# A nanobody against a DUF503 domain-containing protein

The starting design is a nanobody (VHH) that sits against a loop and neighbouring helices of a DUF503 domain-containing protein from a Gammaproteobacteria bacterium.

Target sequence: MNTEELDQRREGARLIMDRCRRLARKFDVALKSVEWKENLEDEHSVFTLVVNIESDSAEIQLAESELRAYCAGKTTQGTDAKLESALNKRY

Starting nanobody: QVQLVESGGGLVQAGGSLRLSCAASGITFSDYRMAWYRQDPGKQRALVARIARKGAAIYDDSVKGRFTISRDNAKNTVHLQMNSLKPEDTAVYYCNARRVDTGVSYWGQGTQVTVSS

Backbone model:
């Protein structure tokens, strides 16, 4: 993977975490943390976002290409739907 | 001192509608996320619908498109409009108020909904 693609992955990952925090505020979800399970610099075709909510957690599987697409200035409805589903689990 | 009082439950035939109401007192209502839970015998309470302070709502998949949660901060009430009722919707329904920043939570006494076939 070249430097530009790695930079796009990193920025997409950051934007996805920020979106998760914004959605949590919108839905009044007590978000404790949101973290990537894998090191973003390692070569994976899928990355796992861990969403910790009080005493529960949810894991979201995202393709590496989804991270880069998010960075391209486009909000993907598929990614946002996954975030909302994780945040609206039982509480 | 704090009270959540549910009303509007009852017996209804399948395909019918009910509107549940929950009146809150003793809290600053606009600071609370509100929810409706159901409880089946021998089971823990399960979320049916939840509404944020600013009105964003979420629903259990089994009720999407049939139930609508709403809140009226001026009257300190939350409602659950239940349409196209099915026998499997039969349960005791509880109102819940939760202050997300502190975790403080209050429950009503519940209202029985019974849907006959």
């Amino acid at each position: 993977m070249n430097t530009e693609e790695l930079d796009q992955r990193r920025e997409g990952a950051r934007l996805i975490m920020d979106r998760c925090r914004r959605l949590a505020r919108k839905f009044d979800v007590a978000l404790k943390s949101v973290e990537w399970k894998e090191n973003l610099e390692d070569e994976h075709s899928v990355f796992t976002l861990v969403v910790n909510i009080e005493s529960d957690s949810a894991e979201i599987q995202l393709a590496e290409s989804e991270l880069r697409a998010y960075c391209a200035g486009k909000t993907t409805q598929g990614t946002d739907a996954k975030l909302e589903s994780a945040l609206n689990k039982r509480y | 001192q704090v009270q959540l009082v549910e009303s509007g439950g009852g017996l209804v035939q399948a395909g019918g509608s009910l509107r549940l109401s929950c009146a809150a007192s003793g809290i600053t209502f606009s600071d609370y996320r509100m929810a409706w839970y159901r409880q089946d015998p021998g089971k823990q309470r399960a979320l049916v619908a939840r509404i944020a302070r600013k009105g964003a709502a979420i629903y259990d998949d089994s009720v999407k498109g049939r139930f609508t949660i709403s809140r009226d901060n001026a009257k300190n009430t939350v409602h659950l409009q239940m349409n196209s009722l099915k026998p499997e919707d039969t349960a005791v329904y509880y109102c819940n108020a939760r202050r997300v920043d502190t975790g403080v939570s209050y429950w009503g006494q519940g209202t029985q909904v019974t849907v006959s076939s």

Numbering is sequential along each chain, without an antibody scheme. All structures and binding effects here are model predictions, and experiments might show something different.

The nanobody's CDR2 residues Ala52, Ala56 and Ile58 cover the target's Phe27. Its Arg33, Arg53 and Val100 gather around the target's loop residue Asp28, with Arg53 forming a salt bridge. Nanobody Arg98 pairs with target Glu54, and framework Tyr37 hydrogen-bonds to the backbone of target Tyr91.

Every mutation is in the nanobody, and each mutant is compared with the baseline, the best design so far.

## R50L, I58W and V100Y

What happens with R50L and I58W in CDR2, plus V100Y in CDR3? Predicted affinity rises, and this mutant becomes the baseline.

Arg50 only grazed the target, whereas Leu50 rests against its Asn88. Trp58 keeps isoleucine's contacts with target Phe27 and Asn88 and extends to Glu84, Ser85 and Lys89, a broad helical surface that plausibly suits a flat ring. Tyr100 keeps target Asp28 but leaves Ala30. The pose shifts: nanobody Asp60 gains a salt bridge to target Lys89, while Arg33 loses its hydrogen bond to the Asp28 backbone. No single mutation can take the credit.

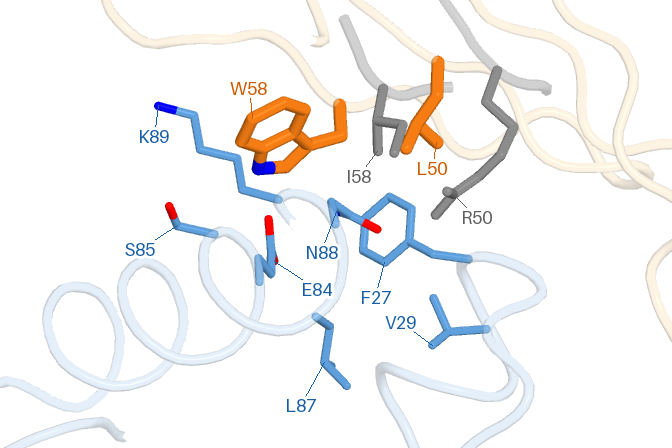
I58W and R50L near target Phe27, Asn88 and Lys89, with old side chains gray, new ones orange and target residues blue. Here and below, any dashes link polar atoms that lie close in one sampled model; the discussion ignores those that don't recur across predictions.

## L50T, W58Q and G103K

How do L50T and W58Q in CDR2 fare with G103K in CDR3? The mutant ranks far lower.

Thr50 loses target Asn88. Gln58 hydrogen-bonds to the target's Glu84 backbone but covers less of the helix than tryptophan, and the Asp60 salt bridge disappears. Lys103 reaches target Glu54, and nanobody Tyr59 bonds to Asn88, but these additions apparently cannot compensate.

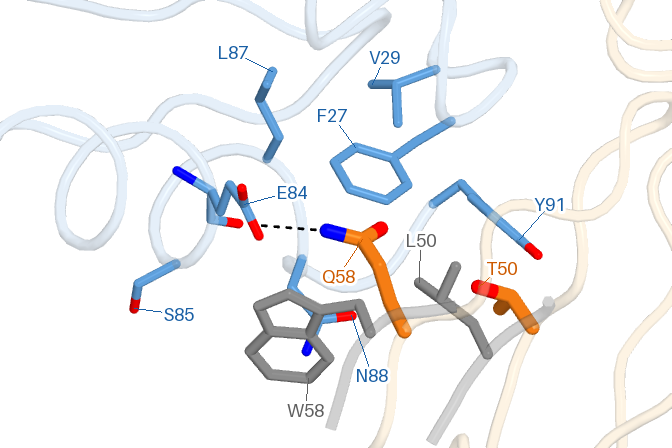
W58Q and L50T near target Phe27, Glu84 and Asn88.

## R98F

What does R98F do in CDR3? Predicted affinity falls sharply.

Phenylalanine has no charge to replace arginine's salt bridge with target Glu54, and it finds no lasting contact. Nanobody Leu50 and Tyr100 gain some packing while Arg33 comes off target Asp28. The lost charge pair is the likeliest cause.

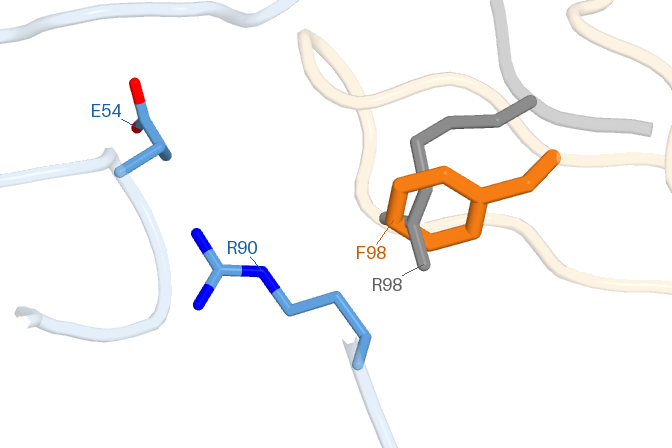
R98F with target Glu54 and Arg90.

## A52N, A56V and W58I

What follows from A52N, A56V and W58I, all in CDR2? They are expected to hurt badly.

No reliable pose emerges. All three original residues lay against target Phe27, so enlarging the alanines may crowd it while isoleucine covers less helix.

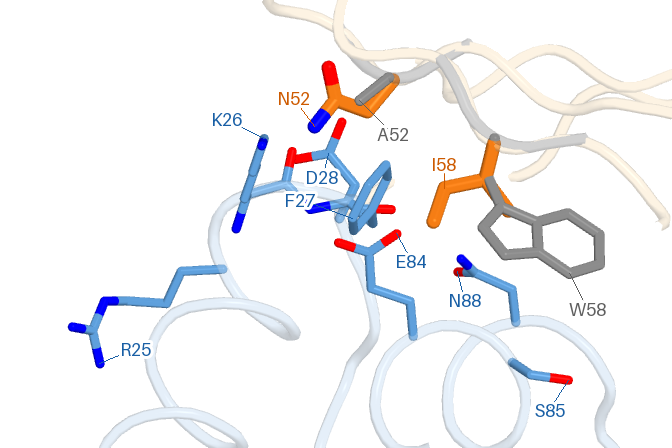
W58I and A52N overlaid on the earlier pose, near target Phe27 and Asp28.

## R53Y, A57F and W58Y

How does CDR2 respond to R53Y, A57F and W58Y? This mutant ranks far lower, with its placement uncertain.

Tyrosine cannot reproduce Arg53's salt bridge to target Asp28. Phe57 adds bulk where alanine only brushed target Phe27, and Tyr58 offers a smaller ring. Their effects cannot be separated.

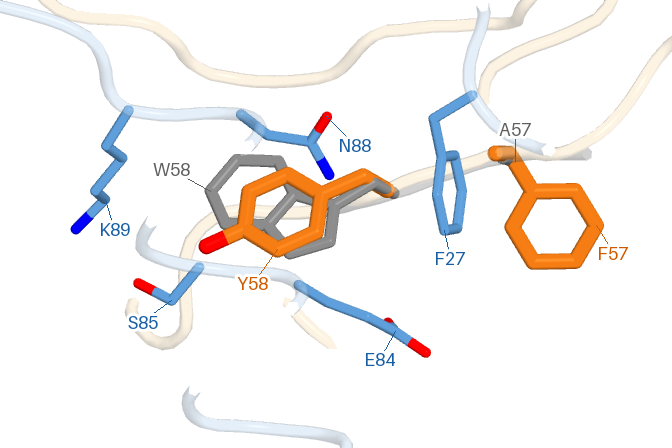
W58Y and A57F overlaid on the earlier pose, near target Phe27 and Asn88.

## L50A

What comes of L50A in CDR2? Predicted affinity increases, and the mutation joins the baseline.

Alanine gives up leucine's contact with target Asn88, but nanobody Arg33 now hydrogen-bonds to Asn88 and the target's Phe27 backbone. The smaller side chain probably makes room for the arginine, so a residue can matter without touching the target.

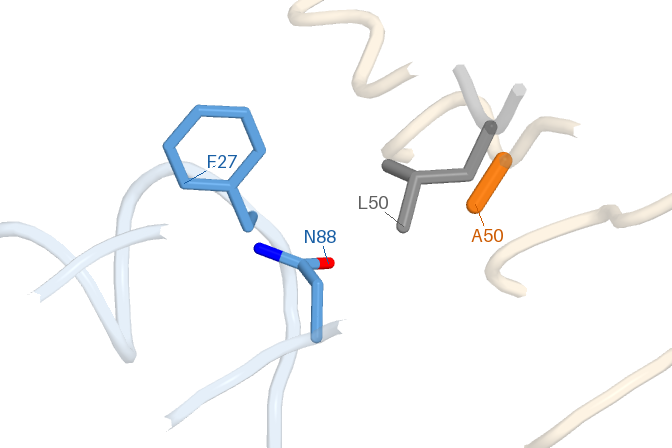
L50A with target Phe27 and Asn88.

## G103R

What is the effect of G103R in CDR3? It is expected to hurt.

Glycine scarcely met the target, while arginine lies against its Glu54 without forming a salt bridge. The contacts do not explain the decline, though the loop may benefit from glycine's flexibility.

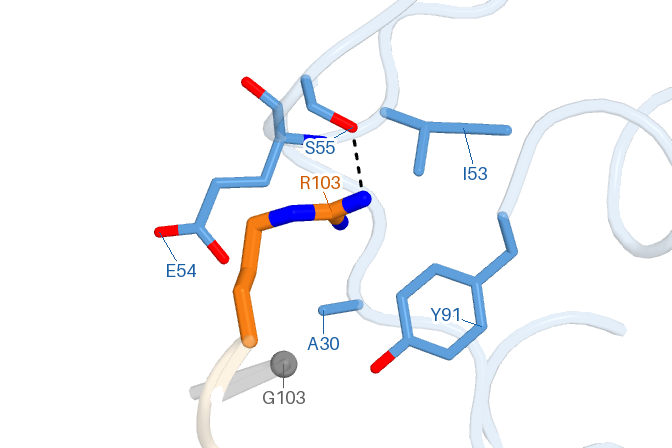
G103R near target Ala30, Glu54 and Tyr91.

## R33E, R98Y and Y100N

Where does R33E in CDR1, with R98Y and Y100N in CDR3, lead? Predicted affinity decreases steeply.

The model cannot place this mutant with confidence. Glu33 brings negative charge to a position beside target Asp28, Tyr98 cannot form the salt bridge to target Glu54, and Asn100 removes a ring from Asp28. Any of these could contribute.

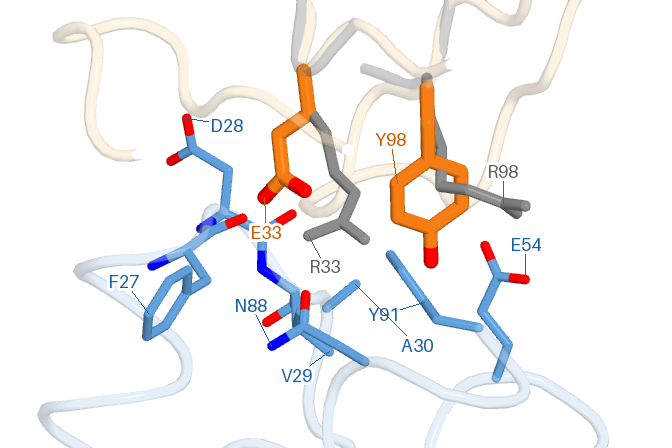
R33E and R98Y overlaid on the earlier pose, near target Asp28 and Glu54.

## Y100H

How does Y100H compare in CDR3? Predicted affinity is essentially unchanged, and the baseline keeps tyrosine.

Histidine rests on target Asp28 as tyrosine does, suggesting that either flat ring serves.

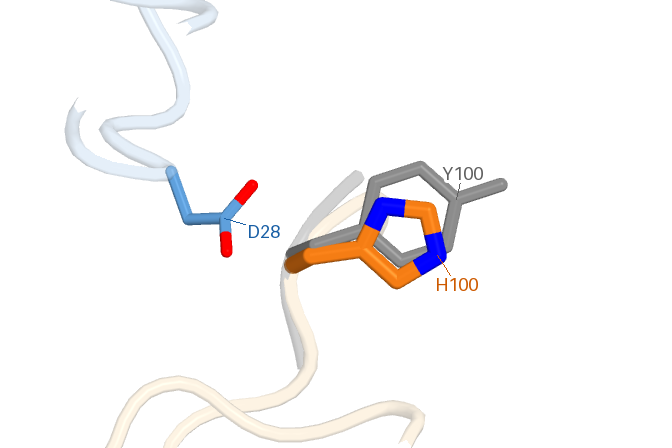
Y100H with target Asp28.

## A52S

What does A52S change in CDR2? The mutant ranks lower.

Serine retains alanine's contacts with target Phe27 and Asp28 and adds a hydrogen bond to the Lys26 backbone. That bond may not repay the cost of taking a hydroxyl out of water and placing it beside a hydrophobic ring.

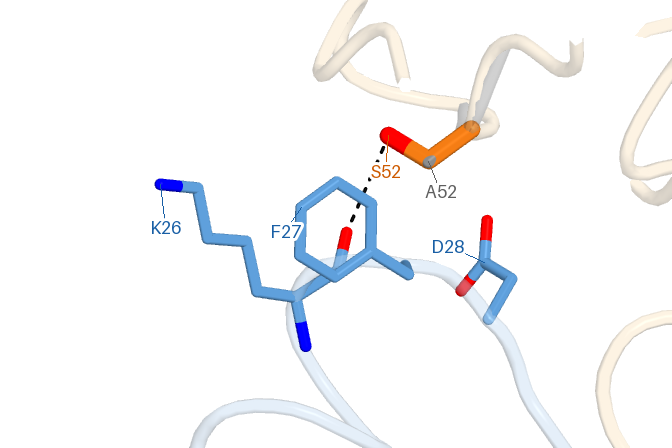
A52S with target Lys26, Phe27 and Asp28.

## R33Y

What happens with R33Y in CDR1? It is expected to hurt greatly.

Arg33 bonded to the target's Phe27 backbone and Asn88 while lying against Asp28 and Tyr91. With tyrosine there is no dependable pose. A rigid, neutral ring probably cannot match arginine's flexible reach and multiple hydrogen-bond donors.

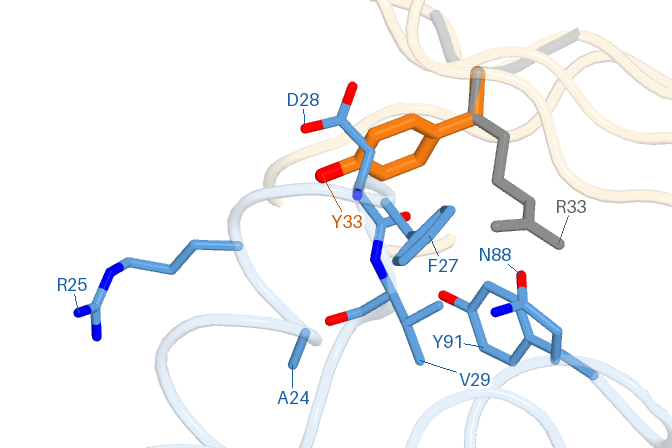
R33Y overlaid on the earlier pose, near target Phe27, Asp28 and Asn88.

## Y100N

How does Y100N fare alone in CDR3? Predicted affinity falls a long way.

Asparagine keeps target Asp28, adds Val29 and Ala30, and hydrogen-bonds to the Ala30 backbone and Tyr91. These extra contacts do not account for the result. Since histidine is tolerated, the position may favor a ring over a small amide.

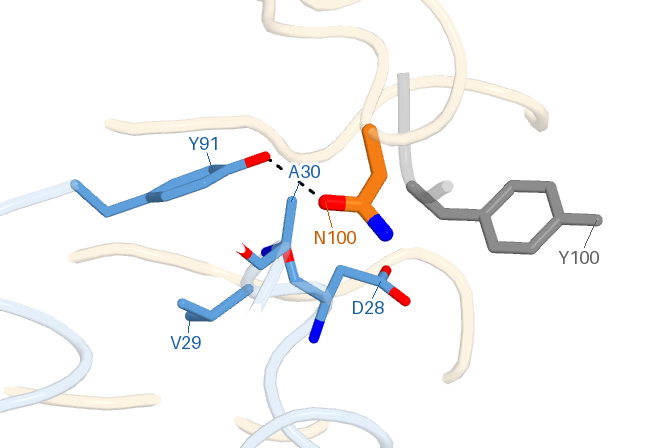
Y100N with target Asp28, Val29, Ala30 and Tyr91.

## W58N

What does W58N do in CDR2? The mutant ranks much lower.

Asparagine still touches target Phe27 and bonds to Asn88, but loses tryptophan's reach to Glu84, Ser85 and Lys89. Nanobody Arg33 also loses its bonds to Phe27 and Asn88, although Arg98 gains one to target Tyr91. The indole thus seems both to cover the helix and to support the neighbouring network.

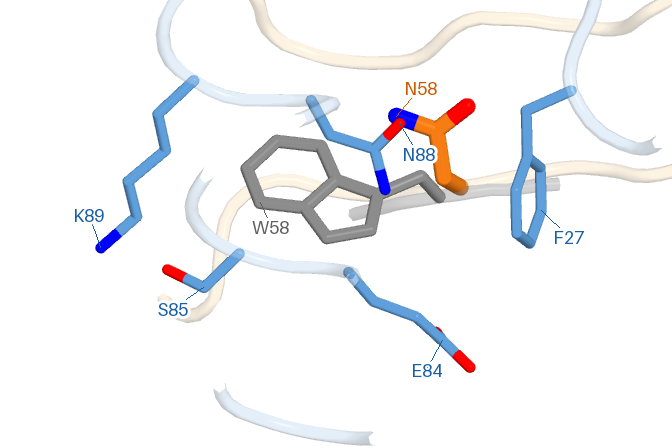
W58N with target Phe27, Glu84, Ser85, Asn88 and Lys89.

## D101L

What follows from D101L in CDR3? Predicted affinity decreases.

Aspartate only skimmed target Ala30, and leucine merely brushes Ala30 and Tyr91. Meanwhile, nanobody Tyr37 loses its bond to the Tyr91 backbone. The hydrophobic side chain finds little to bury and may disturb that nearby contact.

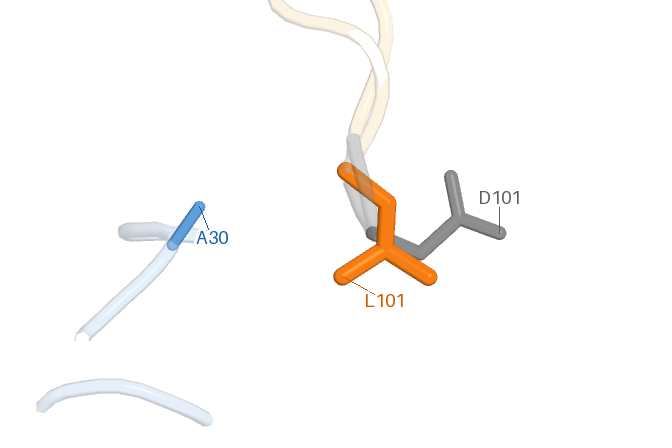
D101L with target Ala30.

## R33S, W58L and R98L

How do R33S in CDR1, W58L in CDR2 and R98L in CDR3 combine? Together they are expected to hurt severely.

No convincing pose is found. Serine lacks Arg33's reach, Leu58 has less surface for the target's helix, and Leu98 has no charge for target Glu54. Several supports probably weaken at once.

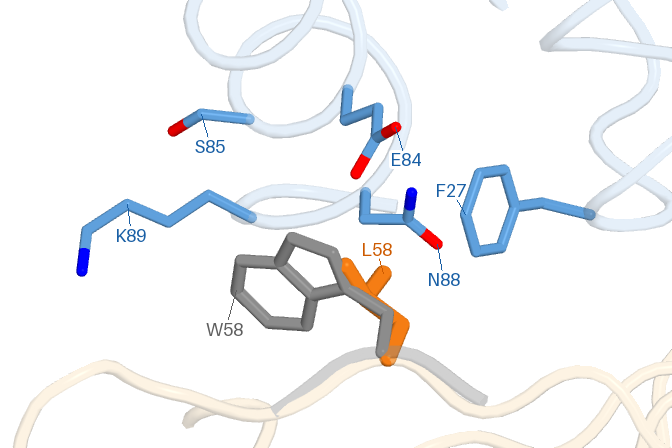
W58L overlaid on the earlier pose, near target Phe27, Asn88 and Lys89.

## R33Q, Y100H and V104Q

What comes of R33Q in CDR1 with Y100H and V104Q in CDR3? This mutant ranks far below the baseline.

Gln33 keeps the bond to the target's Phe27 backbone and adds one to Arg90, but loses Asn88, Asp28 and Tyr91. His100 stays on Asp28, and position 104 has no stable contact before or after. Nanobody Tyr37 loses its Tyr91 bond, and Trp58 leaves target Lys89. Because Y100H alone was neutral, R33Q is the leading suspect, though V104Q is not excluded.

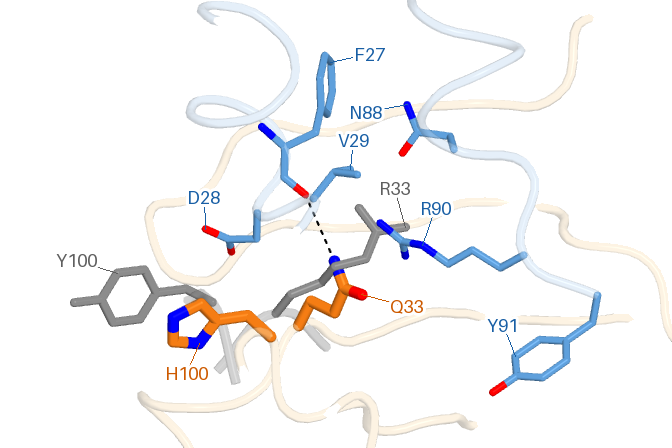
R33Q and Y100H near target Phe27, Asp28, Asn88 and Arg90.

## A52W, A56W and W58T

What happens to CDR2 with A52W, A56W and W58T? Predicted affinity falls markedly.

The pose is unresolved. Tryptophans may be too bulky where the alanines fitted against target Lys26, Phe27 and Asp28, while threonine is probably too short to span the helical patch.

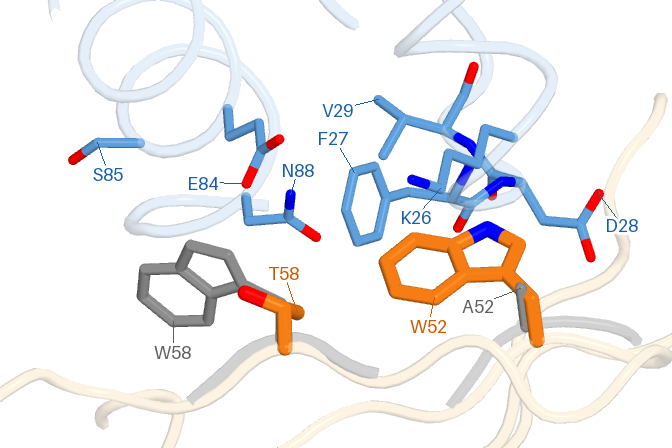
W58T and A52W overlaid on the earlier pose, near target Phe27, Asp28 and Asn88.

## The resulting design

The best design is the L50A mutant, which differs from the start by R50A, I58W and V100Y. It ranks far higher than the start, and its interface is predicted with confidence.

Final nanobody: QVQLVESGGGLVQAGGSLRLSCAASGITFSDYRMAWYRQDPGKQRALVAAIARKGAAWYDDSVKGRFTISRDNAKNTVHLQMNSLKPEDTAVYYCNARRYDTGVSYWGQGTQVTVSS

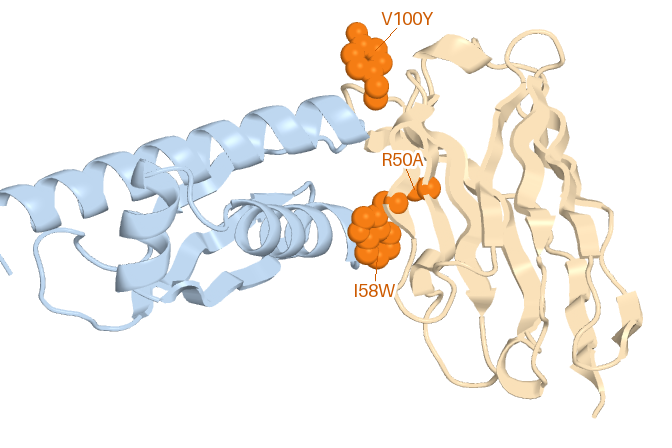
The final complex, with the target pale blue, the nanobody pale orange and the changed side chains as orange spheres.

## What this target wants

The predictions favor a broad aromatic side chain, Trp58, across the target's Phe27 and the helical surface from Glu84 to Lys89. They favor Arg33 bonding to the Phe27 backbone and Asn88, with a small Ala50 apparently leaving it room. Arg98 should stay paired with target Glu54, and position 100 does well with tyrosine or histidine against Asp28.

The best model also retains Arg53's salt bridge to target Asp28, Asp60's to Lys89, Tyr37's bond to Tyr91, and small alanines at 52 and 56 beside Phe27. Of these positions, only 52 is tested alone.

The predictions disfavor replacing the interface arginines, shrinking Trp58, or introducing serine at 52, asparagine at 100, leucine at 101 or arginine at 103. An added hydrogen bond is no guarantee of better predicted binding, especially when it costs existing packing.